# A Minibinder Against a Bacterial TNase-like Domain-Containing Protein

Target sequence: MYEYKAKIIEVYDGDTFTFEVDLGFSITVKEKIRLAGINTPEVRGKSKLEGIVVRDYVRDIILGKEVTIQVFKKGKFGRYIAYVFFDASFMTNGEEGIPCNLTEHLLEKNYGVEFMSDRF

Starting binder sequence: SEYERLLAELAAAGNTQELYGVLHPLLQLIKKEKSKAMRIDVLSRIEAIAKQLAKEAKTEDAKRKYAFMAEVVQETIESQ

Predicted complex (target, then binder):
Amino acid sequence: MYEYKAKIIEVYDGDTFTFEVDLGFSITVKEKIRLAGINTPEVRGKSKLEGIVVRDYVRDIILGKEVTIQVFKKGKFGRYIAYVFFDASFMTNGEEGIPCNLTEHLLEKNYGVEFMSDRF
Amino acid sequence: SEYERLLAELAAAGNTQELYGVLHPLLQLIKKEKSKAMRIDVLSRIEAIAKQLAKEAKTEDAKRKYAFMAEVVQETIESQ
Repeated sequence: MYEYKAKIIEVYDGDTFTFEVDLGFSITVKEKIRLAGINTPEVRGKSKLEGIVVRDYVRDIILGKEVTIQVFKKGKFGRYIAYVFFDASFMTNGEEGIPCNLTEHLLEKNYGVEFMSDRF
Repeated sequence: SEYERLLAELAAAGNTQELYGVLHPLLQLIKKEKSKAMRIDVLSRIEAIAKQLAKEAKTEDAKRKYAFMAEVVQETIESQ
């Protein structure tokens, strides 16, 4: 499992993002994350309204911000399967620098369901 | 009723994070509602609230978010 400091530059829905790492020397890496352990409502079709509510919530807390990414593996579809840890100080009423697991946070708010992909 | 309580909280939302926090449980109730007429009634009231919040919004960012939400709610009403 590898950890990276990265900036979230796109949030497509509640569980799919693009992160950016600047390696220096005019090199920037941009890769997609599939958030591990959760399935959030789709932003299309019958669940569109619910999906947009969850997506916009996630955008407000991580978009444009530096996060810590714990990568398990790169999936078959060119996305990293990863946990995301964000600074939740706005919710802890003055406790700074306490990382929050985004998957656990969204599950606690009932914004998605536990997802058990690729295991038997 | 729980609908009326949540609708009142939604109307009193002071920012988009408060809006999402009230809207999500309200949508869960609507999802379980078997009456089409009731689903449309509650969704219509959500749309009206979102439009009013857009009118009252103090930033262009909040205004755009509230207005977009009203549009998505209207689409959802049409799909009932």

Every structure and binding effect described here is a computer's inference; none has been observed in an experiment.

## Trial 1: E75W

The first substitution replaces the acidic E75, on the binder's helix 4, with tryptophan. Predicted affinity is much lower, so the starting design remains the working design, the version that later substitutions build on. In that design, E75 forms a salt bridge with the target's K48. Tryptophan has no charge to offer this lysine, which may be why the model no longer settles on a trustworthy binding arrangement.

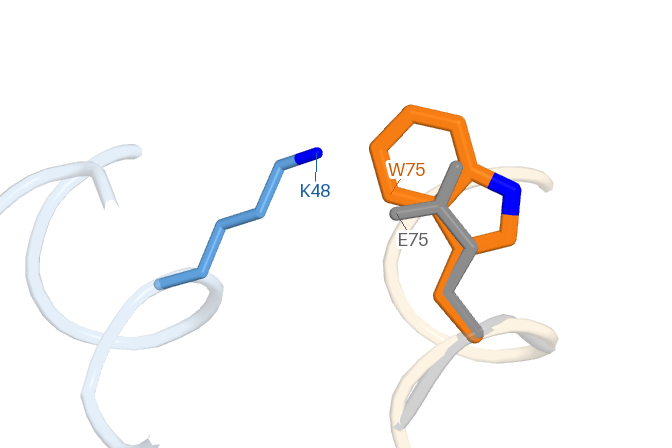
E75W beside target residue K48, with the old side chain gray, the new one orange and the target blue, the variant laid onto the earlier design's pose. Throughout, dashed lines are the polar contacts of just the one model drawn; the description keeps to bonds found in a majority of the models.

## Trial 2: L43R

L43, on the binder's helix 3, becomes arginine. The predicted effect is strongly negative, and the working design stays as it was. The leucine makes only marginal contact with the target's L49, yet with arginine the predicted complex loses its reliable placement. A likely reason is that a charged side chain is poorly suited to a spot beside a greasy leucine.

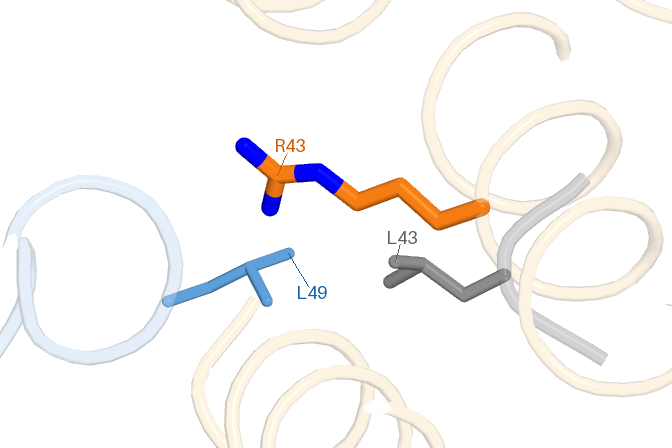
L43R on the binder, shown with target residue L49.

## Trial 3: Y20V

On helix 2, the binder's Y20 is exchanged for valine. Predicted affinity drops sharply, and the substitution is not kept. The tyrosine lies against D56 and Y57 of the target; the valine variant yields no dependable pose in which to look for replacement contacts. Valine is smaller and lacks both the aromatic ring and the hydroxyl, so it probably leaves much of this surface uncovered.

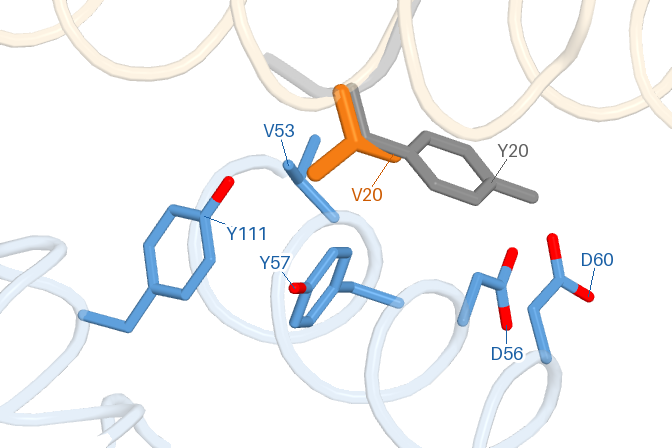
Y20V near target residues V53, D56, Y57, D60 and Y111, the variant laid onto the earlier design's pose.

## Trial 4: Q17P

Q17, near the beginning of the binder's helix 2, is changed to proline. The predicted effect is strongly positive, and Q17P enters the working design. The glutamine rests on the target's Y57, whereas the proline has no lasting contact of its own. Around it, binder Y20 gains a hydrogen bond to target D60 and K65 comes to lie against D56, while T16 loses its hydrogen bond to D60 and M69 leaves V53. This mixed exchange does not account for so large a gain.

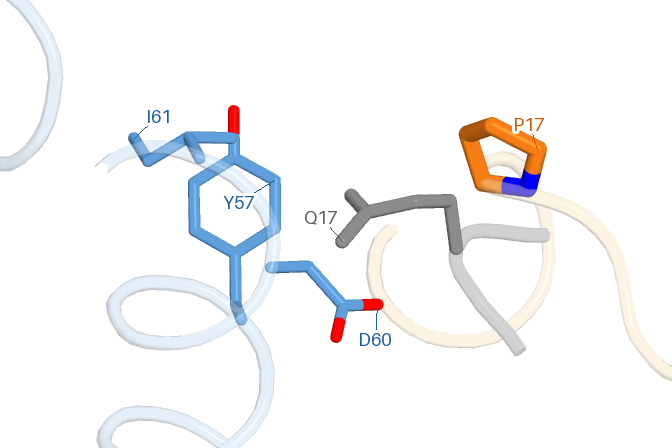
Q17P on the binder, with target residues Y57, D60 and I61.

## Trial 5: F68W

The next substitution enlarges one aromatic residue into another: F68, on the binder's helix 4, becomes tryptophan. Predicted affinity is much lower, and the working design keeps its phenylalanine. Both side chains touch the target's I52, so the listed contacts do not explain the loss. The extra bulk of tryptophan may simply be hard to accommodate.

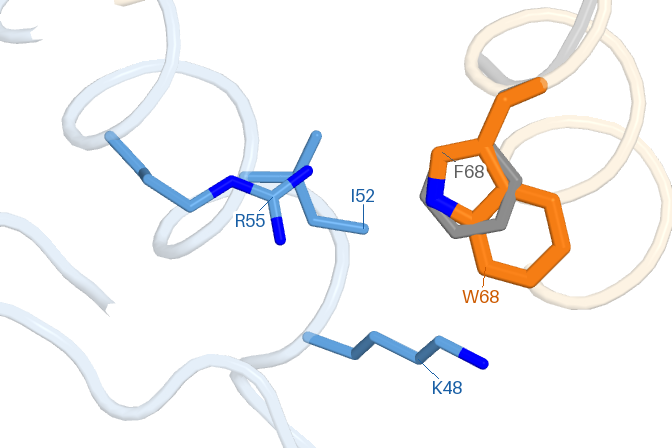
F68W on the binder, with target residues K48, I52 and R55.

## Trial 6: P25K

P25, in the interior of the binder's helix 2, gives way to lysine. Predicted affinity is higher, and the working design now carries K25 as well as P17. Neither proline nor lysine holds a steady contact with the target, and the salt bridge between binder K65 and target D60 disappears, so the contacts offer no explanation. One possibility lies within the binder itself: lysine generally suits the middle of a helix better than proline does.

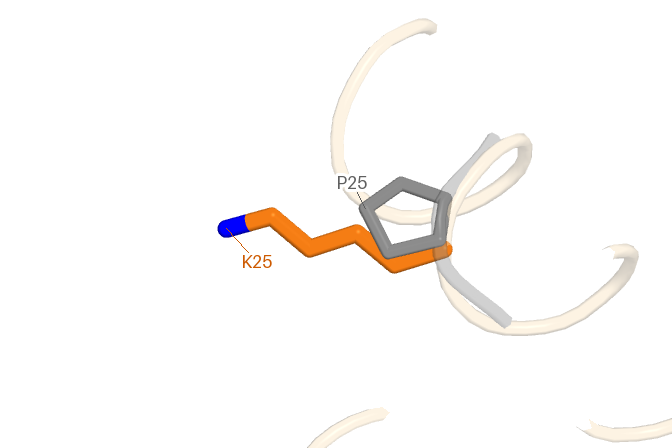
P25K on the binder, with no target residue close enough to be drawn.

## Trial 7: A12N

A12, on the binder's helix 1, is replaced by asparagine. The predicted effect is neutral, and alanine stays in the working design. Neither side chain has a stable partner on the target. With no contact made or broken, a small change from nonpolar to polar has little to act on here.

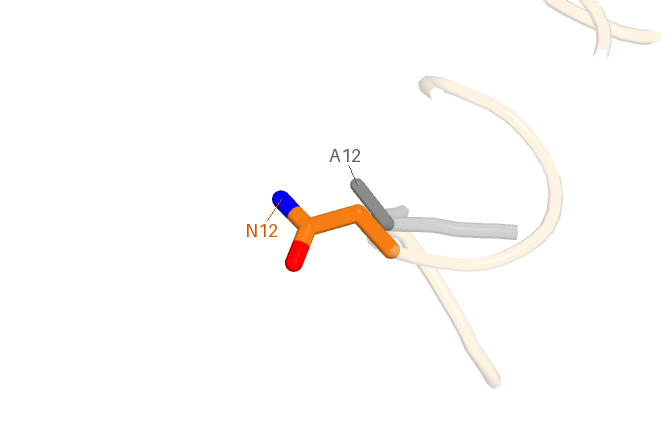
A12N on the binder, with no target residue near enough to be drawn.

## Trial 8: T76Q

At position 76 on the binder's helix 4, threonine becomes the longer, polar glutamine. Predicted affinity is essentially unchanged, and the working design retains T76. The threonine sits against the target's L49; the glutamine only grazes L49 and K46. Apparently, the modest threonine contact can be loosened at little predicted cost.

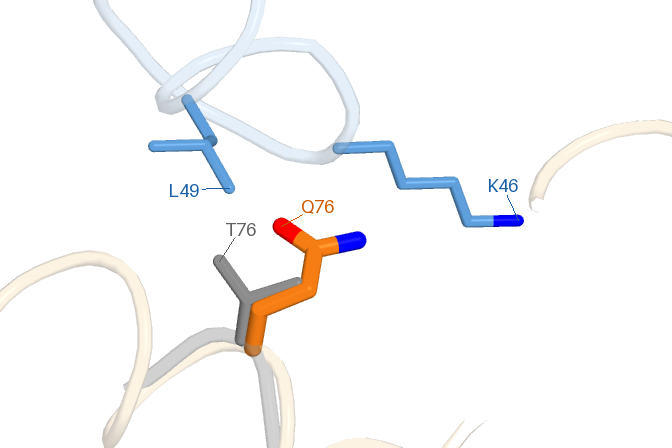
T76Q on the binder, alongside target residues K46 and L49.

## Trial 9: V72Y

V72, also on the binder's helix 4, is changed to tyrosine. Predicted affinity is lower, and the valine remains. Valine touches K48, L49 and I52 of the target; tyrosine keeps K48 and I52 but gives up L49. Elsewhere, K65 regains its salt bridge with D60 and M69 returns to V53, while K65 leaves D56 and F68 leaves I52. The larger, more polar side chain probably matches this partly greasy patch less well, a cost the regained contacts do not offset in the prediction.

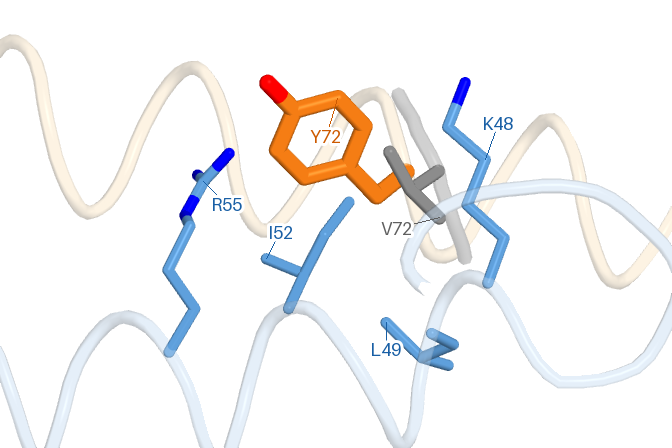
V72Y on the binder, facing target residues K48, L49, I52 and R55.

## Trial 10: F68R

Position 68 of the binder is tried again, this time with arginine in place of phenylalanine. The predicted effect is close to nil, so the working design does not change. F68's contact with the target's I52 is lost, and the arginine comes near K48, another positive charge. That would ordinarily be unfavorable, but the prediction registers no clear penalty, perhaps because this position contributes little.

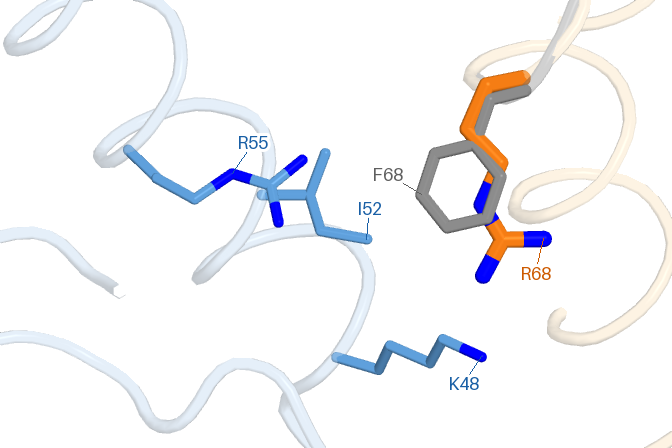
F68R on the binder, with target residues K48, I52 and R55.

## Trial 11: P17L

The proline introduced at position 17 is now replaced by leucine. Predicted affinity is higher, and L17 joins K25 in the working design. Where proline had no lasting partner, leucine reaches Y57, D60, I61 and F90 of the target. T16 and K65 recover their hydrogen bond and salt bridge to D60, and M69 again meets V53. In exchange, Y20 loses its contact with V53 and its hydrogen bond to D60, and the binder's G21 loses a backbone hydrogen bond to target Y111. Leucine's greasy side chain plausibly suits the nonpolar surface offered by I61 and F90.

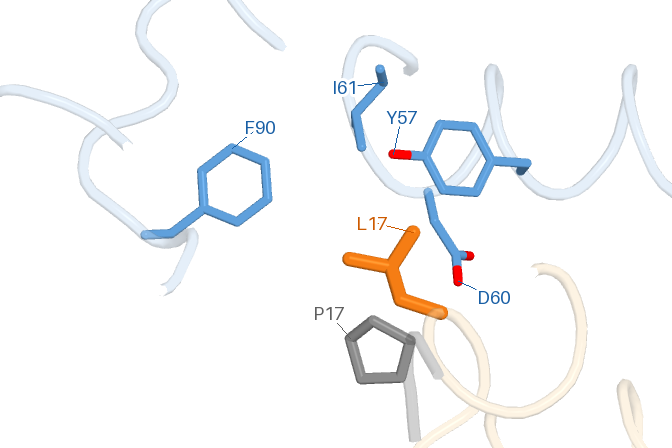
P17L on the binder, with target residues Y57, D60, I61 and F90.

## Trial 12: K65H

K65, on the binder's helix 4, becomes histidine. Predicted affinity is lower, and lysine stays. The salt bridge from K65 to the target's D60 is replaced by a contact with D56, while V72 gains K48 and M69 loses V53. Histidine is usually less positively charged than lysine, so it is probably a weaker match for this acidic patch.

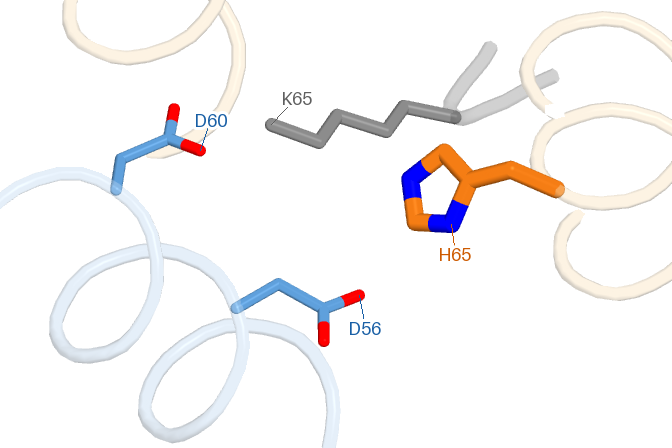
K65H on the binder, near target residues D56 and D60.

## Trial 13: T16Y

T16, at the start of the binder's helix 2, is exchanged for tyrosine. The predicted effect is strongly negative, and the threonine is retained. Its hydrogen bond to the target's D60 is reduced to a glancing touch, and the neighboring L17 loses D60 and I61. New contacts from Y20 to V53 and from H24 to N110 do not compensate in the prediction. Tyrosine also has a hydroxyl, so its much greater size is the likelier problem.

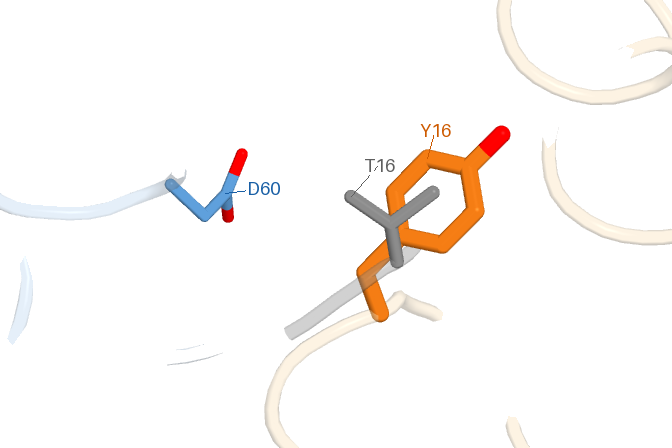
T16Y on the binder, close to target residue D60.

## Trial 14: L27W

L27, midway along the binder's helix 2, is enlarged to tryptophan. Predicted affinity falls steeply, and the working design keeps leucine. L27 nestles against L49 and E50 of the target. With tryptophan, the binder is placed differently: W27 now lies against M116 and R119 and hydrogen-bonds to D118. Tryptophan's bulk may be incompatible with the original site, though the shift in pose prevents a contact-by-contact comparison.

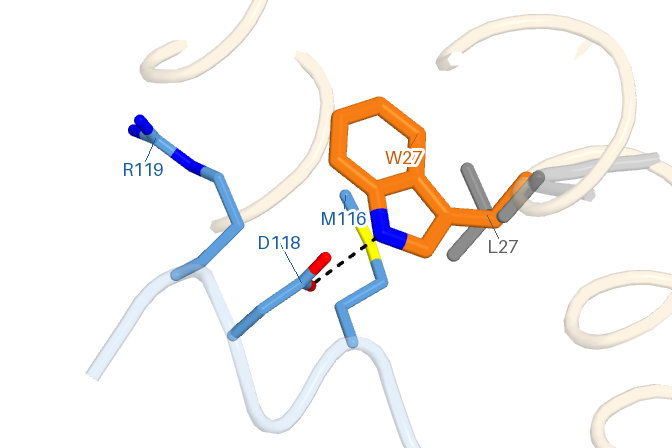
L27W with target residues M116, D118 and R119, the old binder laid onto the new pose.

## Trial 15: F68G

Position 68 returns, now with glycine replacing the binder's phenylalanine. Predicted affinity is about the same, and F68 stays. In the current working design, this phenylalanine only brushes the target's I52, R55 and D56, and glycine makes no steady contact. Removing a side chain that is so loosely engaged would be expected to matter little.

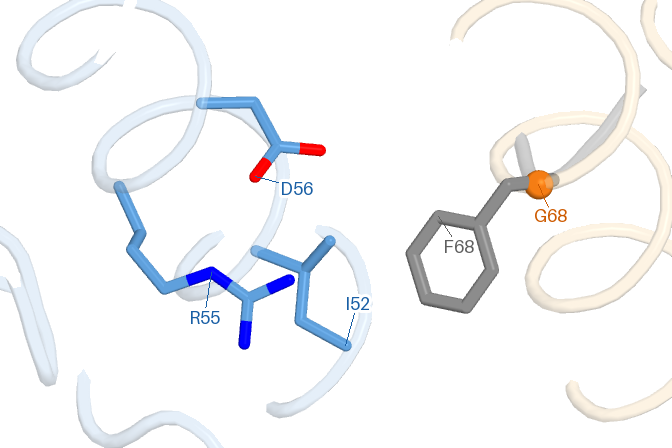
F68G on the binder, with target residues I52, R55 and D56.

## Trial 16: L17R

The leucine at position 17 of the binder is replaced by arginine. The predicted effect is strongly negative, and L17 remains. Leucine's contacts with Y57, D60, I61 and F90 of the target have no dependable successor, because the model finds no convincing pose. The acidic D60 might seem to invite arginine, but placing a charge beside I61 and F90 probably costs more.

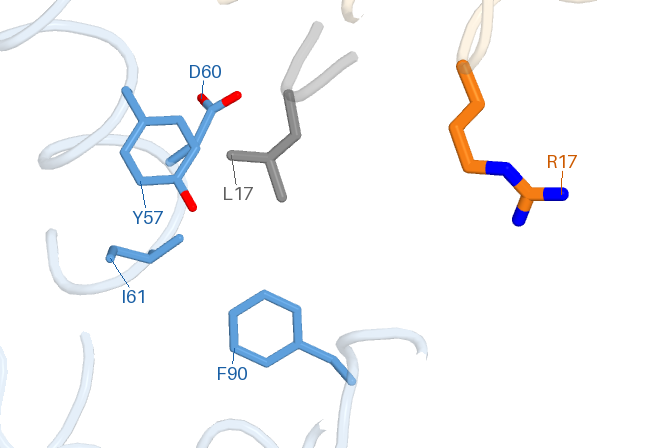
L17R near target residues Y57, D60, I61 and F90, the variant laid onto the earlier design's pose.

## Trial 17: K65Y

At position 65 on the binder's helix 4, tyrosine takes lysine's place. Predicted affinity is lower, so the working design keeps K65. Tyrosine lies against the target's D56 and hydrogen-bonds to it, but the salt bridge with D60 is gone. H24 gains E50 and V72 gains K48, while M69 loses V53. A neutral side chain seems unable to replace lysine's positive charge here.

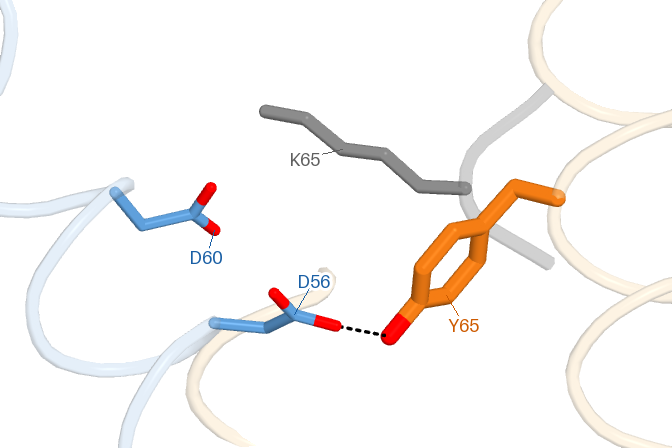
K65Y on the binder, with target residues D56 and D60.

## Trial 18: T16S

T16 of the binder becomes serine, a slightly smaller residue that also carries a hydroxyl. The predicted effect is negligible, and the threonine is kept. Serine preserves the hydrogen bond to the target's D60, although Y20 loses its own contact with that residue. Retaining a small side chain with a hydroxyl appears to be enough.

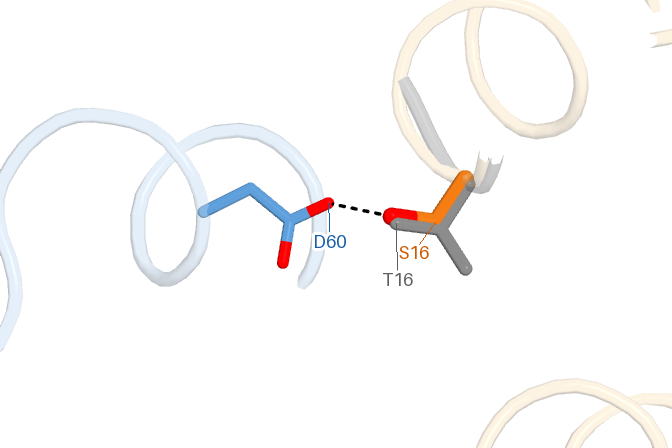
T16S on the binder, beside target residue D60.

## The Final Design

The best design overall is the one from trial 11. It differs from the start by Q17L and P25K, and its predicted affinity is much higher.

Final binder sequence: SEYERLLAELAAAGNTLELYGVLHKLLQLIKKEKSKAMRIDVLSRIEAIAKQLAKEAKTEDAKRKYAFMAEVVQETIESQ

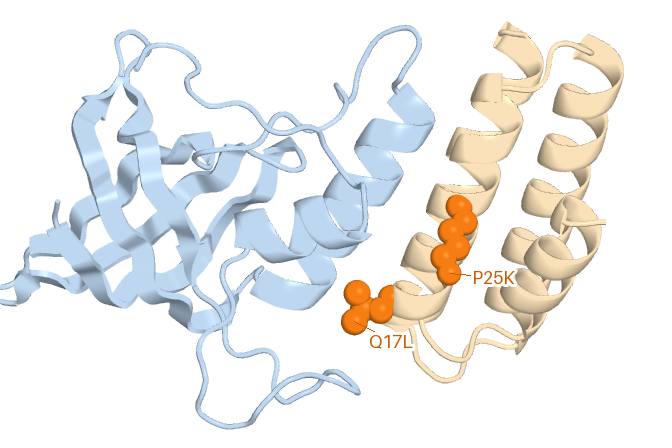
The whole final complex, with the target pale blue, the binder pale orange and the side chains that differ from the start shown as orange spheres.

## What This Target Wants from a Binder

The predictions favor a binder whose helices 2 and 4 carry the interface. At position 17, leucine suits the target's Y57, I61 and F90; proline is also predicted to improve on glutamine, while arginine is strongly disfavored. Position 16 wants a small residue with a hydroxyl to meet D60, and tyrosine is too much. Position 65 favors lysine near D56 and D60 over histidine or tyrosine, although P25K raised predicted affinity even as that salt bridge vanished.

Other lessons rest on single substitutions: keep an acid at 75 opposite K48, tyrosine at 20, leucine at 27, valine at 72, and avoid arginine at 43. H24, Q28 and K31 all engage E50 in the final model, but they were never varied.

Positions 12 and 76 tolerate the changes tried. Position 68 accepts arginine or glycine but not tryptophan. The gain from lysine at 25 has no explanation in the contacts, a reminder that not every predicted improvement comes from touching the target.